# Recognition of an ECF sigma factor by a helical minibinder

A protein surface that mixes hydrocarbon with charge poses a double problem: a partner must cover the nonpolar groups while compensating any polar group that it strips of water. The site considered here, on an ECF-subfamily RNA polymerase sigma-70 factor from Acidobacteriaceae, is such a surface, with leucines and valines set among arginines and glutamates, mostly on helices. Its partner is a 63-residue minibinder. Nothing here is measured; structures and outcomes alike are computed predictions.

Target sequence: MNDQASFEQVVTQHQDMVFRMLVRLTGSRENVDDLAQDVFLRLYRALPSFRGEALLTTYLHRIVVNVAQDEWKRRKRIDQRQTSISDETSGWEDRLHHPSPNAEQELATRELQLRVEEEMGKLSAVERSILVLYHQEERSYQQIAESLQLPIGTVRTHLHRGRNKLRTALERKGGWQ

Starting binder sequence: MSKYPKLTRKQFIKRLKKILKEYRKEKKKVKGKSEEEKDAVDDKYDNIILSFIMRHGLFNIKD

In silico complex, binder last:
């Protein structure tokens, strides 16, 4: 992992994962290319310390989470300065422009997805990160614990709590049904 | 490299509806049973549903 060609291979292997994590963790595709560049720059600077792919992926996920959390905090501060009510200006609540509206099923699924994204935005940063790592990136509890530097029991508790918050909120508004 | 094939919106809706239908069936089977058995069904389908939405549902997030 210590030469330029090896690092370019690491970027190629992981860029899609980094991109989708950043989108999900920040709630927007805005600036994600710049955020991804920051992620890989931080990874490059840390390369001399790595042995094996498992440690690299664990550290890469940690960088992605940290970069996304910083961006989330930056966006939230800007939104709060411009409005006193955050629900209307949340990046998670943006709607699609003029989708094909002809199917009742498409409208219902879009509503569910928007509600899931809205409720994701209400979770703590830790809960949101754990959900993305577990459900989207298919990480084990142990791998998540290593990436986030948390006890494994804490990871399990936050995952359960985050999922329960989503289920409860969605049941209140129609649930999974 | 993407881990998961991209679904059309119609394919996504169809598969999500199927998963939700299975969840409702399993909830009926445990309605009168222990809280542990009820929680196990909820945990299983929370995992399946959230994983499916998060892996395949990115098309609704703002550009």
């Amino acid at each position: 992992m210590n030469d330029q060609a090896s690092f370019e291979q690491v970027v190629t292997q992981h860029q899609d994962m980094v991109f989708r994590m950043l989108v999900r963790l920040t709630g927007s595709r805005e600036n994600v290319d710049d955020l991804a560049q920051d992620v890989f720059l931080r990874l490059y600077r840390a390369l001399p310390s790595f042995r094996g792919e498992a440690l690299l992926t664990t550290y890469l996920h940690r960088i992605v989470v940290n970069v996304a959390q910083d961006e989330w905090k930056r966006r939230k501060r800007i939104d709060q300065r411009q409005t006193s009510i955050s629900d209307e200006t949340s990046g998670w609540e943006d709607r699609l422009h003029h989708p094909s509206p002809n199917a009742e099923q498409e409208l219902a699924t879009r509503e569910l997805q928007l509600r899931v994204e809205e409720e994701m935005g209400k979770l703590s940063a830790v809960e949101r990160s754990i959900l993305v790592l577990y459900h989207q990136e298919e990480r084990s509890y142990q791998q998540i614990a290593e990436s986030l530097q948390l006890p494994i029991g804490t990871v399990r508790t936050h995952l359960h709590r985050g999922r329960n918050k989503l289920r409860t909120a969605l049941e209140r508004k129609g649930g999974w049904q | 490299m993407s881990k998961y094939p991209k679904l059309t919106r119609k394919q996504f809706i169809k598969r999500l509806k199927k998963i939700l239908k299975e969840y409702r069936k399993e909830k009926k089977k445990v309605k009168g049973k222990s809280e542990e058995e009820k929680d196990a069904v909820d945990d299983k389908y929370d995992n399946i549903i959230l994983s499916f939405i998060m892996r395949h549902g990115l098309f609704n997030i703002k550009d």

Each variant makes one mutation in the binder and is compared with the best design so far. The starting design has no reliably predicted position on the target.

## Leu58 to Pro

For Leu58 to Pro, the predicted outcome is essentially no change in affinity. Proline restricts the backbone of this binder loop, but the complex remains poorly defined, leaving no contacts to interpret. Leucine stays.

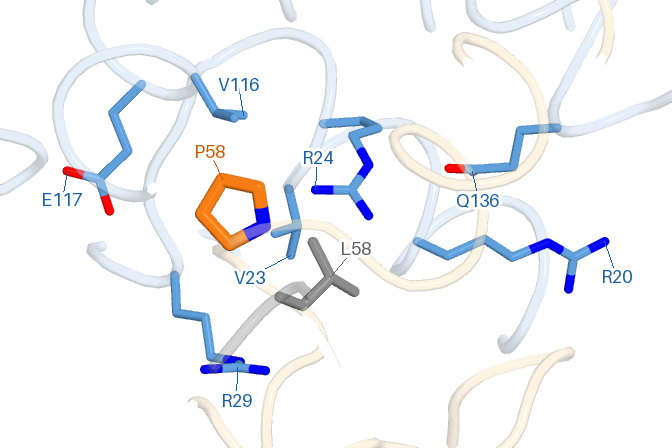
Leu58 to Pro, with the old side chain gray, the new one orange, and target residues including Arg24, Val116 and Glu117 blue. Dashes in these pictures mark polar contacts in a single prediction; the discussion ignores those that don't recur across predictions.

## Asp42 to Asn

Once Asp42 becomes Asn, binding is expected to stay level with the starting design. The mutation removes a charge from binder helix 2 while preserving shape. Neither version docks convincingly, so the comparison says little about that charge, and aspartate remains.

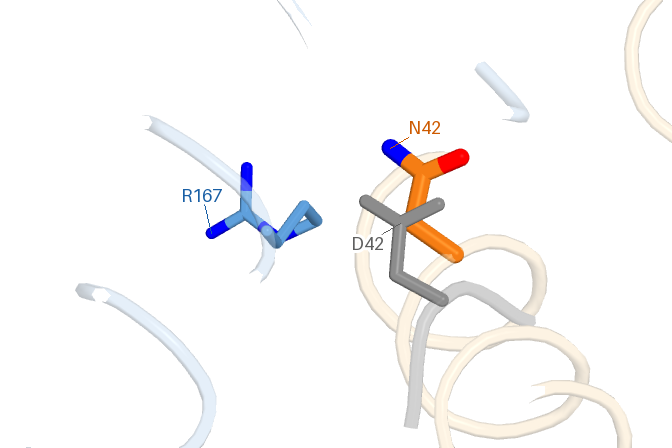
Asp42 to Asn, shown with target Arg167.

## Phe59 to Asp

If Phe59 to Asp is introduced, binding is predicted to improve. Where there was no dependable placement, this loop residue now forms a salt bridge with target Arg29. A carboxylate may help locate the binder by offering a charge pairing that phenylalanine cannot. The mutation is carried forward.

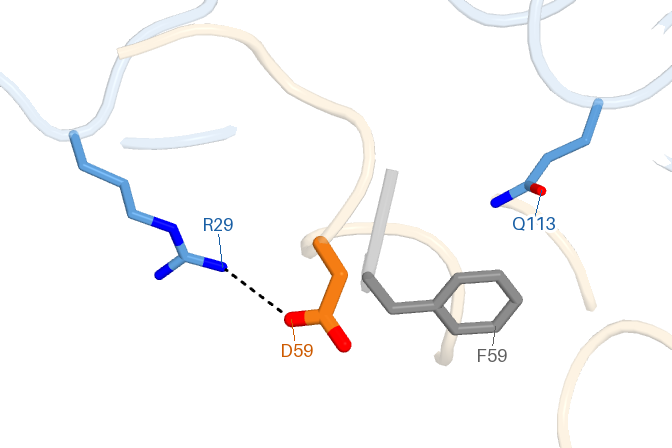
Phe59 to Asp, shown with target Arg29 and Gln113.

## Ile13 to Ala

Ile13 to Ala appears strongly beneficial to modelled binding. In binder helix 1, isoleucine lies against target Glu106 and Thr109, whereas alanine keeps only Thr109. The binder shifts: its Phe12 moves from target Gln113 to Val116, and its Leu16 from target Thr109 to Leu112. A small side chain plausibly lets the helix settle with these neighbors against nonpolar partners. Ala13 is kept alongside Asp59.

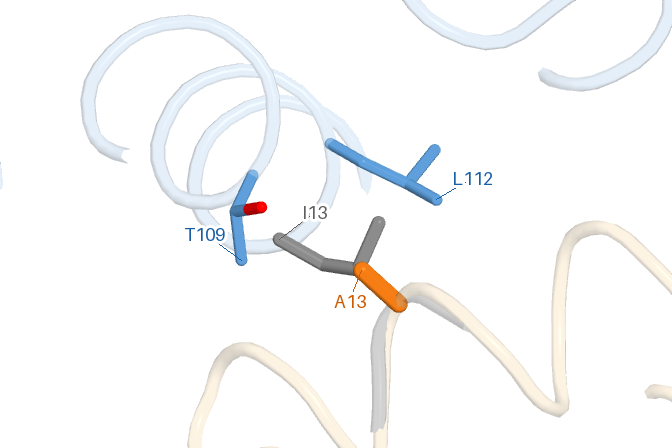
Ile13 to Ala with target Thr109 and Leu112, the old binder superimposed on the new pose.

## Ser51 to Asn

The predicted outcome of Ser51 to Asn is a gain of affinity. Both side chains hydrogen-bond from binder helix 2 to target His135. The longer amide may offer better geometry, although the contacts alone do not explain the gain. Asn51 joins the best design so far.

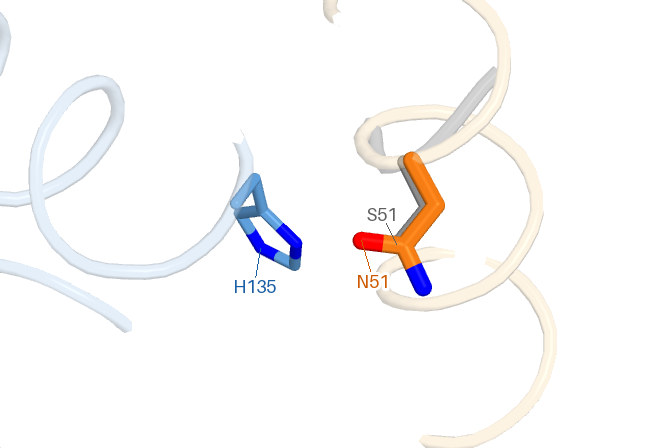
Ser51 to Asn, shown with target His135.

## Asp46 to Phe

With Asp46 changed to Phe, binding is expected to decrease. The aspartate, in binder helix 2, rests against target Arg163 and Arg167 and forms a salt bridge with the latter. Phenylalanine also reaches target Leu166 and Trp176 but gives up the bridge. The binder moves, and its Tyr23 loses a hydrogen bond to Arg167. Added nonpolar contact seems not to repay the lost polar interactions, and Asp46 stays.

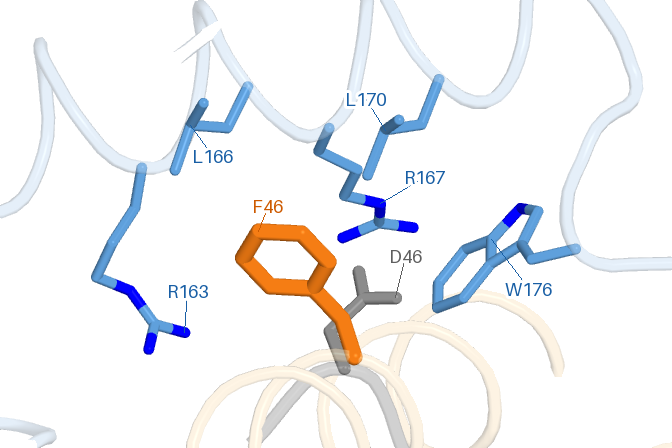
Asp46 to Phe with target Arg163, Leu166, Arg167 and Trp176, the old binder overlaid on the new pose.

## Asn47 to Glu

If Asn47 is replaced by Glu, the computed verdict is no real change in binding. From binder helix 2, asparagine only grazes target Tyr134, His135 and Arg163. Glutamate hydrogen-bonds to Tyr134 and forms a salt bridge with Arg163, but the cost of dehydrating its charge may cancel the benefit. It is not adopted.

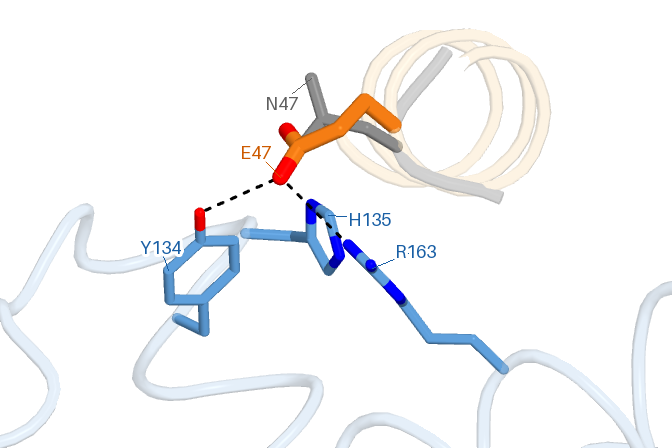
Asn47 to Glu, shown with target Tyr134, His135 and Arg163.

## Arg55 to Asn

Arg55 to Asn appears detrimental to predicted binding. Neither residue holds a lasting contact from this position in binder helix 2, so the effect is probably indirect. Target Arg24 loses its salt bridge to binder Asp59, and its hydrogen bond moves from the backbone of binder Met54 to that of Ile53. Arginine is retained.

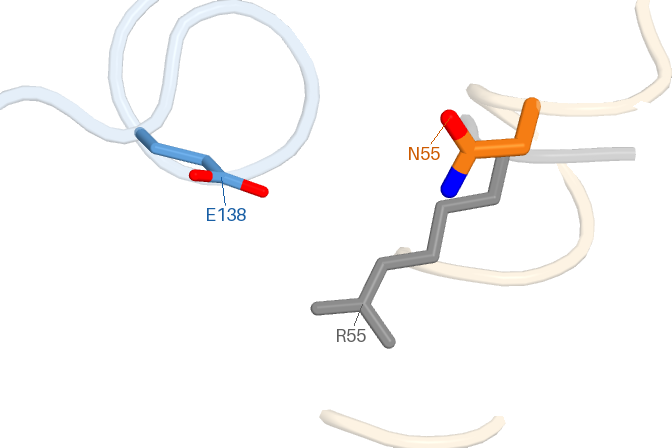
Arg55 to Asn, shown with target Glu138.

## Tyr4 to Phe

For Tyr4 to Phe, the prediction is about the same affinity. This binder loop tyrosine merely brushes target Glu138, and phenylalanine has no persistent partner. The hydroxyl seems to contribute little, and the mutation is set aside.

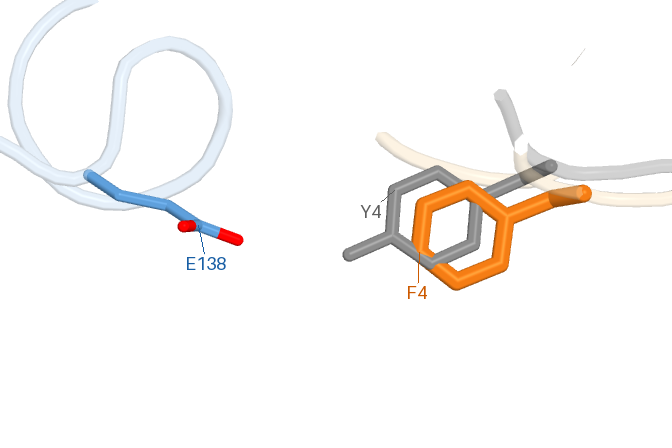
Tyr4 to Phe, shown with target Glu138.

## Lys17 to Met

Once Lys17 becomes Met, binding is expected to match the best design so far. Both side chains extend from binder helix 1 to lie against target Trp176, suggesting that a flexible chain serves here with or without a charge. Lysine stays.

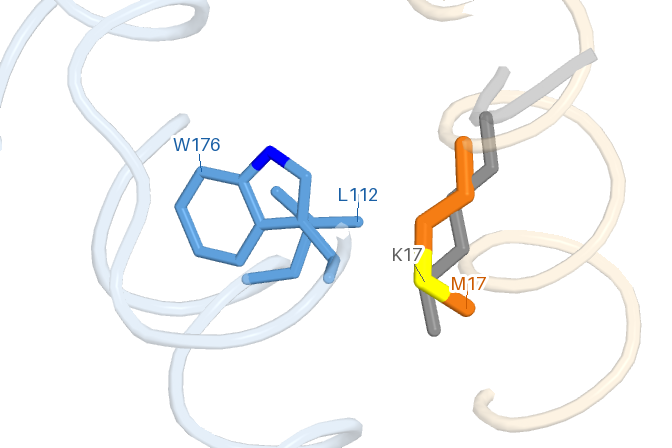
Lys17 to Met, shown with target Leu112 and Trp176.

## Asp43 to Gln

If Asp43 to Gln is introduced, modelled binding is effectively unchanged. Either residue in binder helix 2 only skims target His160 and Arg163, as befits a peripheral position. A new contact between binder Arg24 and target Glu171 brings no evident advantage, and aspartate remains.

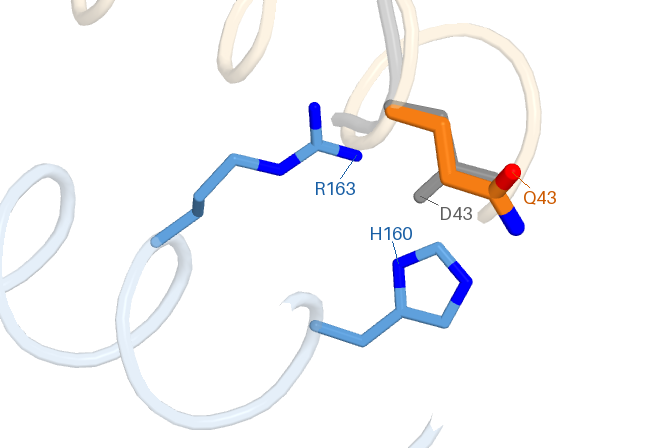
Asp43 to Gln, shown with target His160 and Arg163.

## Tyr23 to Glu

Tyr23 to Glu appears severely detrimental to computed binding. The tyrosine, in binder helix 1, lies against target Arg167 and Glu171 and hydrogen-bonds to the arginine. Glutamate bonds to target Gln177 instead, and the binder shifts, losing helix 1 contacts with target Val116, Leu112 and Trp176. The ring may therefore help seat the whole helix. Tyrosine is kept.

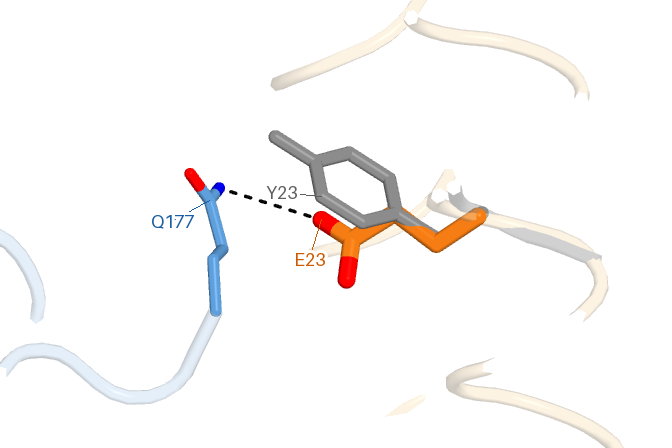
Tyr23 to Glu with target Gln177, the old binder superimposed on the new pose.

## Met54 to Asn

The predicted outcome of Met54 to Asn is a large loss of affinity. From binder helix 2, methionine nestles among target Met120, Leu131, Val132, His135 and Gln136, while its backbone hydrogen-bonds to target Arg24. Asparagine retains only Gln136, and is probably too short and polar for this largely hydrophobic pocket. Methionine stays.

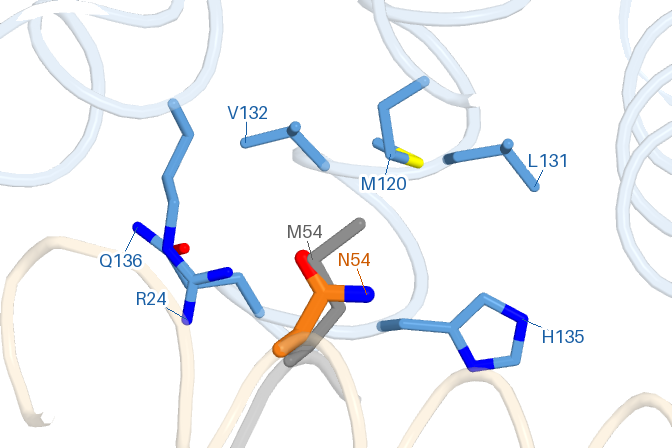
Met54 to Asn, shown with target Arg24, Met120, Leu131, Val132, His135 and Gln136.

## Arg24 to Pro

With the binder's own Arg24 changed to Pro, binding is expected to weaken. Arginine makes only glancing contact with target Glu171, Trp176 and Gln177, and proline makes none that lasts. Because proline lacks the backbone NH used in helical hydrogen bonding, disturbance of helix 1 is a plausible cause. The variant is dropped.

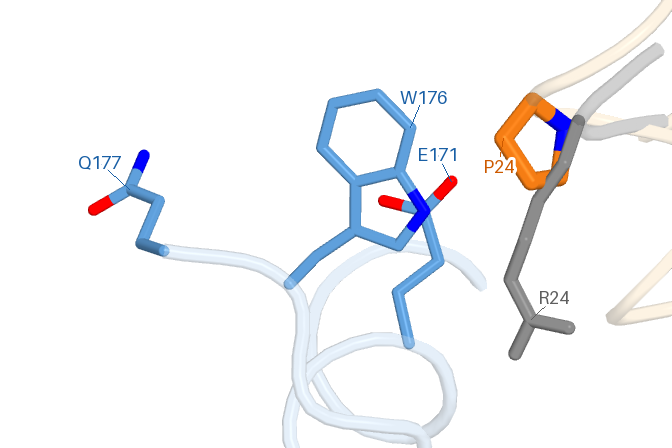
Binder Arg24 to Pro, shown with target Glu171, Trp176 and Gln177.

## Ala13 to Leu

If Ala13 is replaced by Leu, the predicted verdict is a major impairment of binding. In the best design so far, this helix 1 alanine just reaches target Leu112. Leucine meets target Ala108 instead, while binder Phe12 and Leu50 lose target Val116 and Leu131, respectively. As with isoleucine, bulk here seems to obstruct packing elsewhere. Alanine remains.

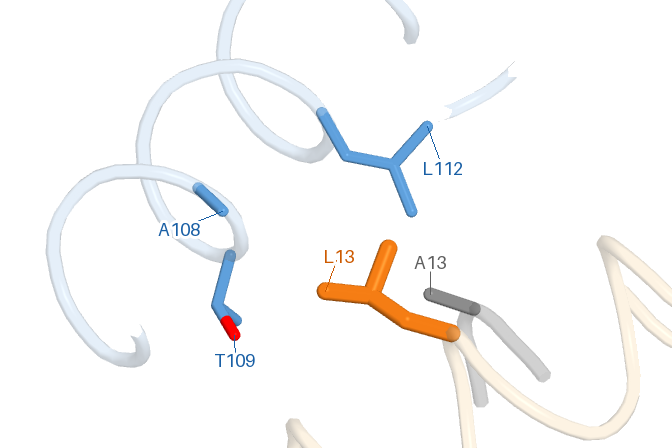
Ala13 to Leu, shown with target Ala108, Thr109 and Leu112.

## Met54 to Ile

Met54 to Ile appears harmful to modelled binding. Isoleucine keeps contact with target Met120, His135 and Gln136, but loses Leu131, Val132 and the backbone hydrogen bond to target Arg24. It fares better than asparagine, yet its shorter, branched shape apparently cannot fill the pocket as methionine does. It is not kept.

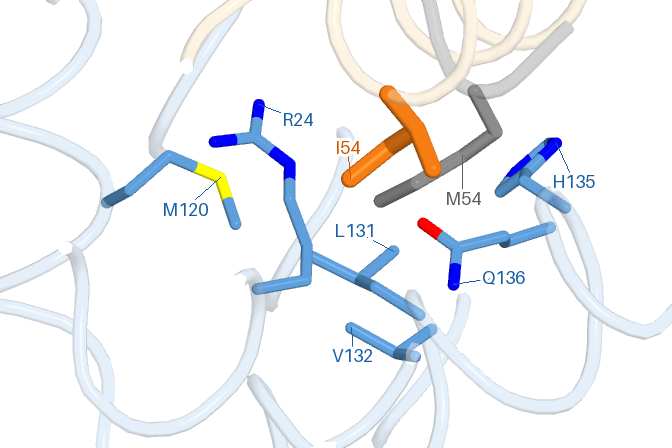
Met54 to Ile, shown with target Arg24, Met120, Leu131, Val132, His135 and Gln136.

## Met54 to Gln

For Met54 to Gln, the predicted outcome is a loss of affinity. Glutamine approximates methionine's length, touching target Val132 and His135 and hydrogen-bonding to target Arg24, but it forfeits Met120, Leu131 and Gln136. Reach without nonpolar character seems insufficient, so Met54 is retained.

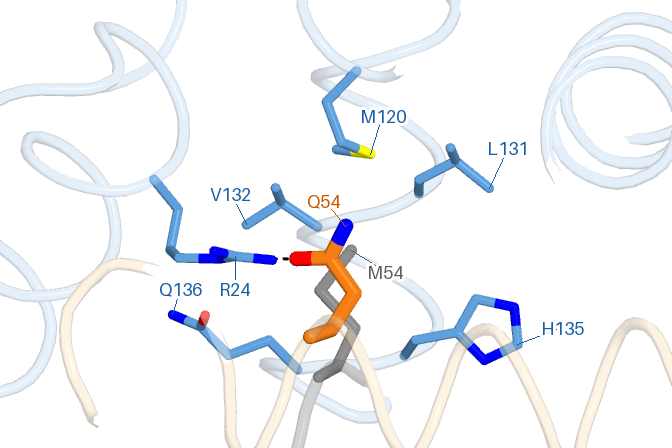
Met54 to Gln, shown with target Arg24, Met120, Leu131, Val132, His135 and Gln136.

## Tyr23 to Asp

Once Tyr23 becomes Asp, binding is expected to fall far below the best design so far. Aspartate loses tyrosine's contacts with target Arg167 and Glu171 and finds no stable replacement. The binder moves, separating its Phe12 from target Val116 and its Ile49 from target Arg167. A charge complementary to arginine is apparently no substitute for the ring, and tyrosine stays.

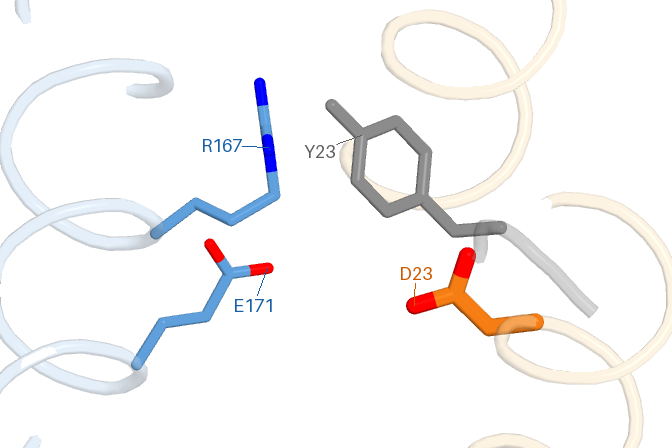
Tyr23 to Asp with target Arg167 and Glu171, the old binder overlaid on the new pose.

## Tyr23 to Gln

If Tyr23 to Gln is introduced, predicted binding is greatly impaired. Glutamine leaves target Arg167 and Glu171 and scarcely reaches Trp176. The pose shifts, and binder Asp42 loses its salt bridge to Arg167. Since a neutral replacement also fares badly, loss of the phenolic ring explains this series better than added charge does. The mutation is not adopted.

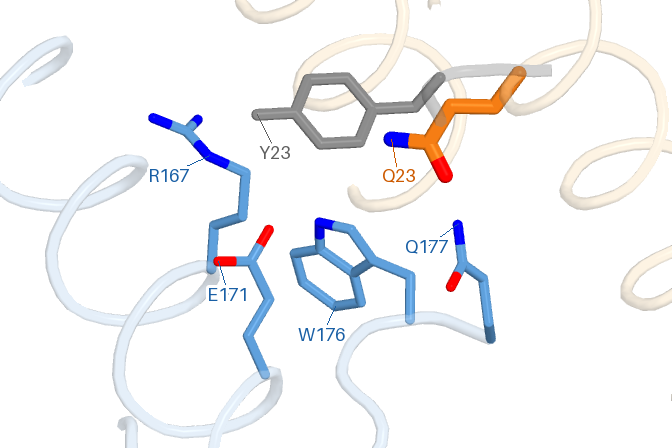
Tyr23 to Gln with target Arg167, Glu171, Trp176 and Gln177, the old binder superimposed on the new pose.

## The resulting design

The best design overall combines Phe59 to Asp, Ile13 to Ala and Ser51 to Asn. Its predicted binding is far better than that of the starting design, and its interface is modelled with confidence.

Final binder sequence: MSKYPKLTRKQFAKRLKKILKEYRKEKKKVKGKSEEEKDAVDDKYDNIILNFIMRHGLDNIKD

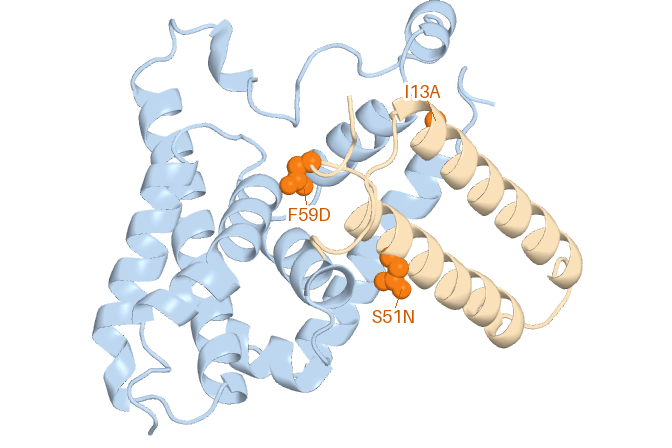
The whole final complex, with the target pale blue, the binder pale orange, and side chains that differ from the start as orange spheres.

## What the target wants from a binder

The predictions favor a long, unbranched, nonpolar side chain at binder position 54, where methionine fits among target Met120, Leu131 and Val132. They favor tyrosine at 23, against target Arg167, and a small residue at 13, which seems to let binder Phe12 and Leu16 reach target Val116 and Leu112. Binder Leu20, Leu50, Ile53 and Leu58 extend the nonpolar contact, although their individual contributions are not established.

Among polar groups, the predictions favor aspartate at binder position 46, paired with target Arg167, and at 59, paired in the final complex with target Arg24. Binder Asp42 also bridges to Arg167, and asparagine is preferred to serine at 51 as a partner for target His135.

The changes to avoid in the binder are bulk at 13, polar or branched replacements at 54, acids or amides at 23, phenylalanine in place of Asp46, and proline at 24. Arg55 is best left in place despite having no lasting contact of its own. Positions 4, 17, 43 and 47 tolerate the substitutions tried, but even a new salt bridge from 47 brings no predicted gain.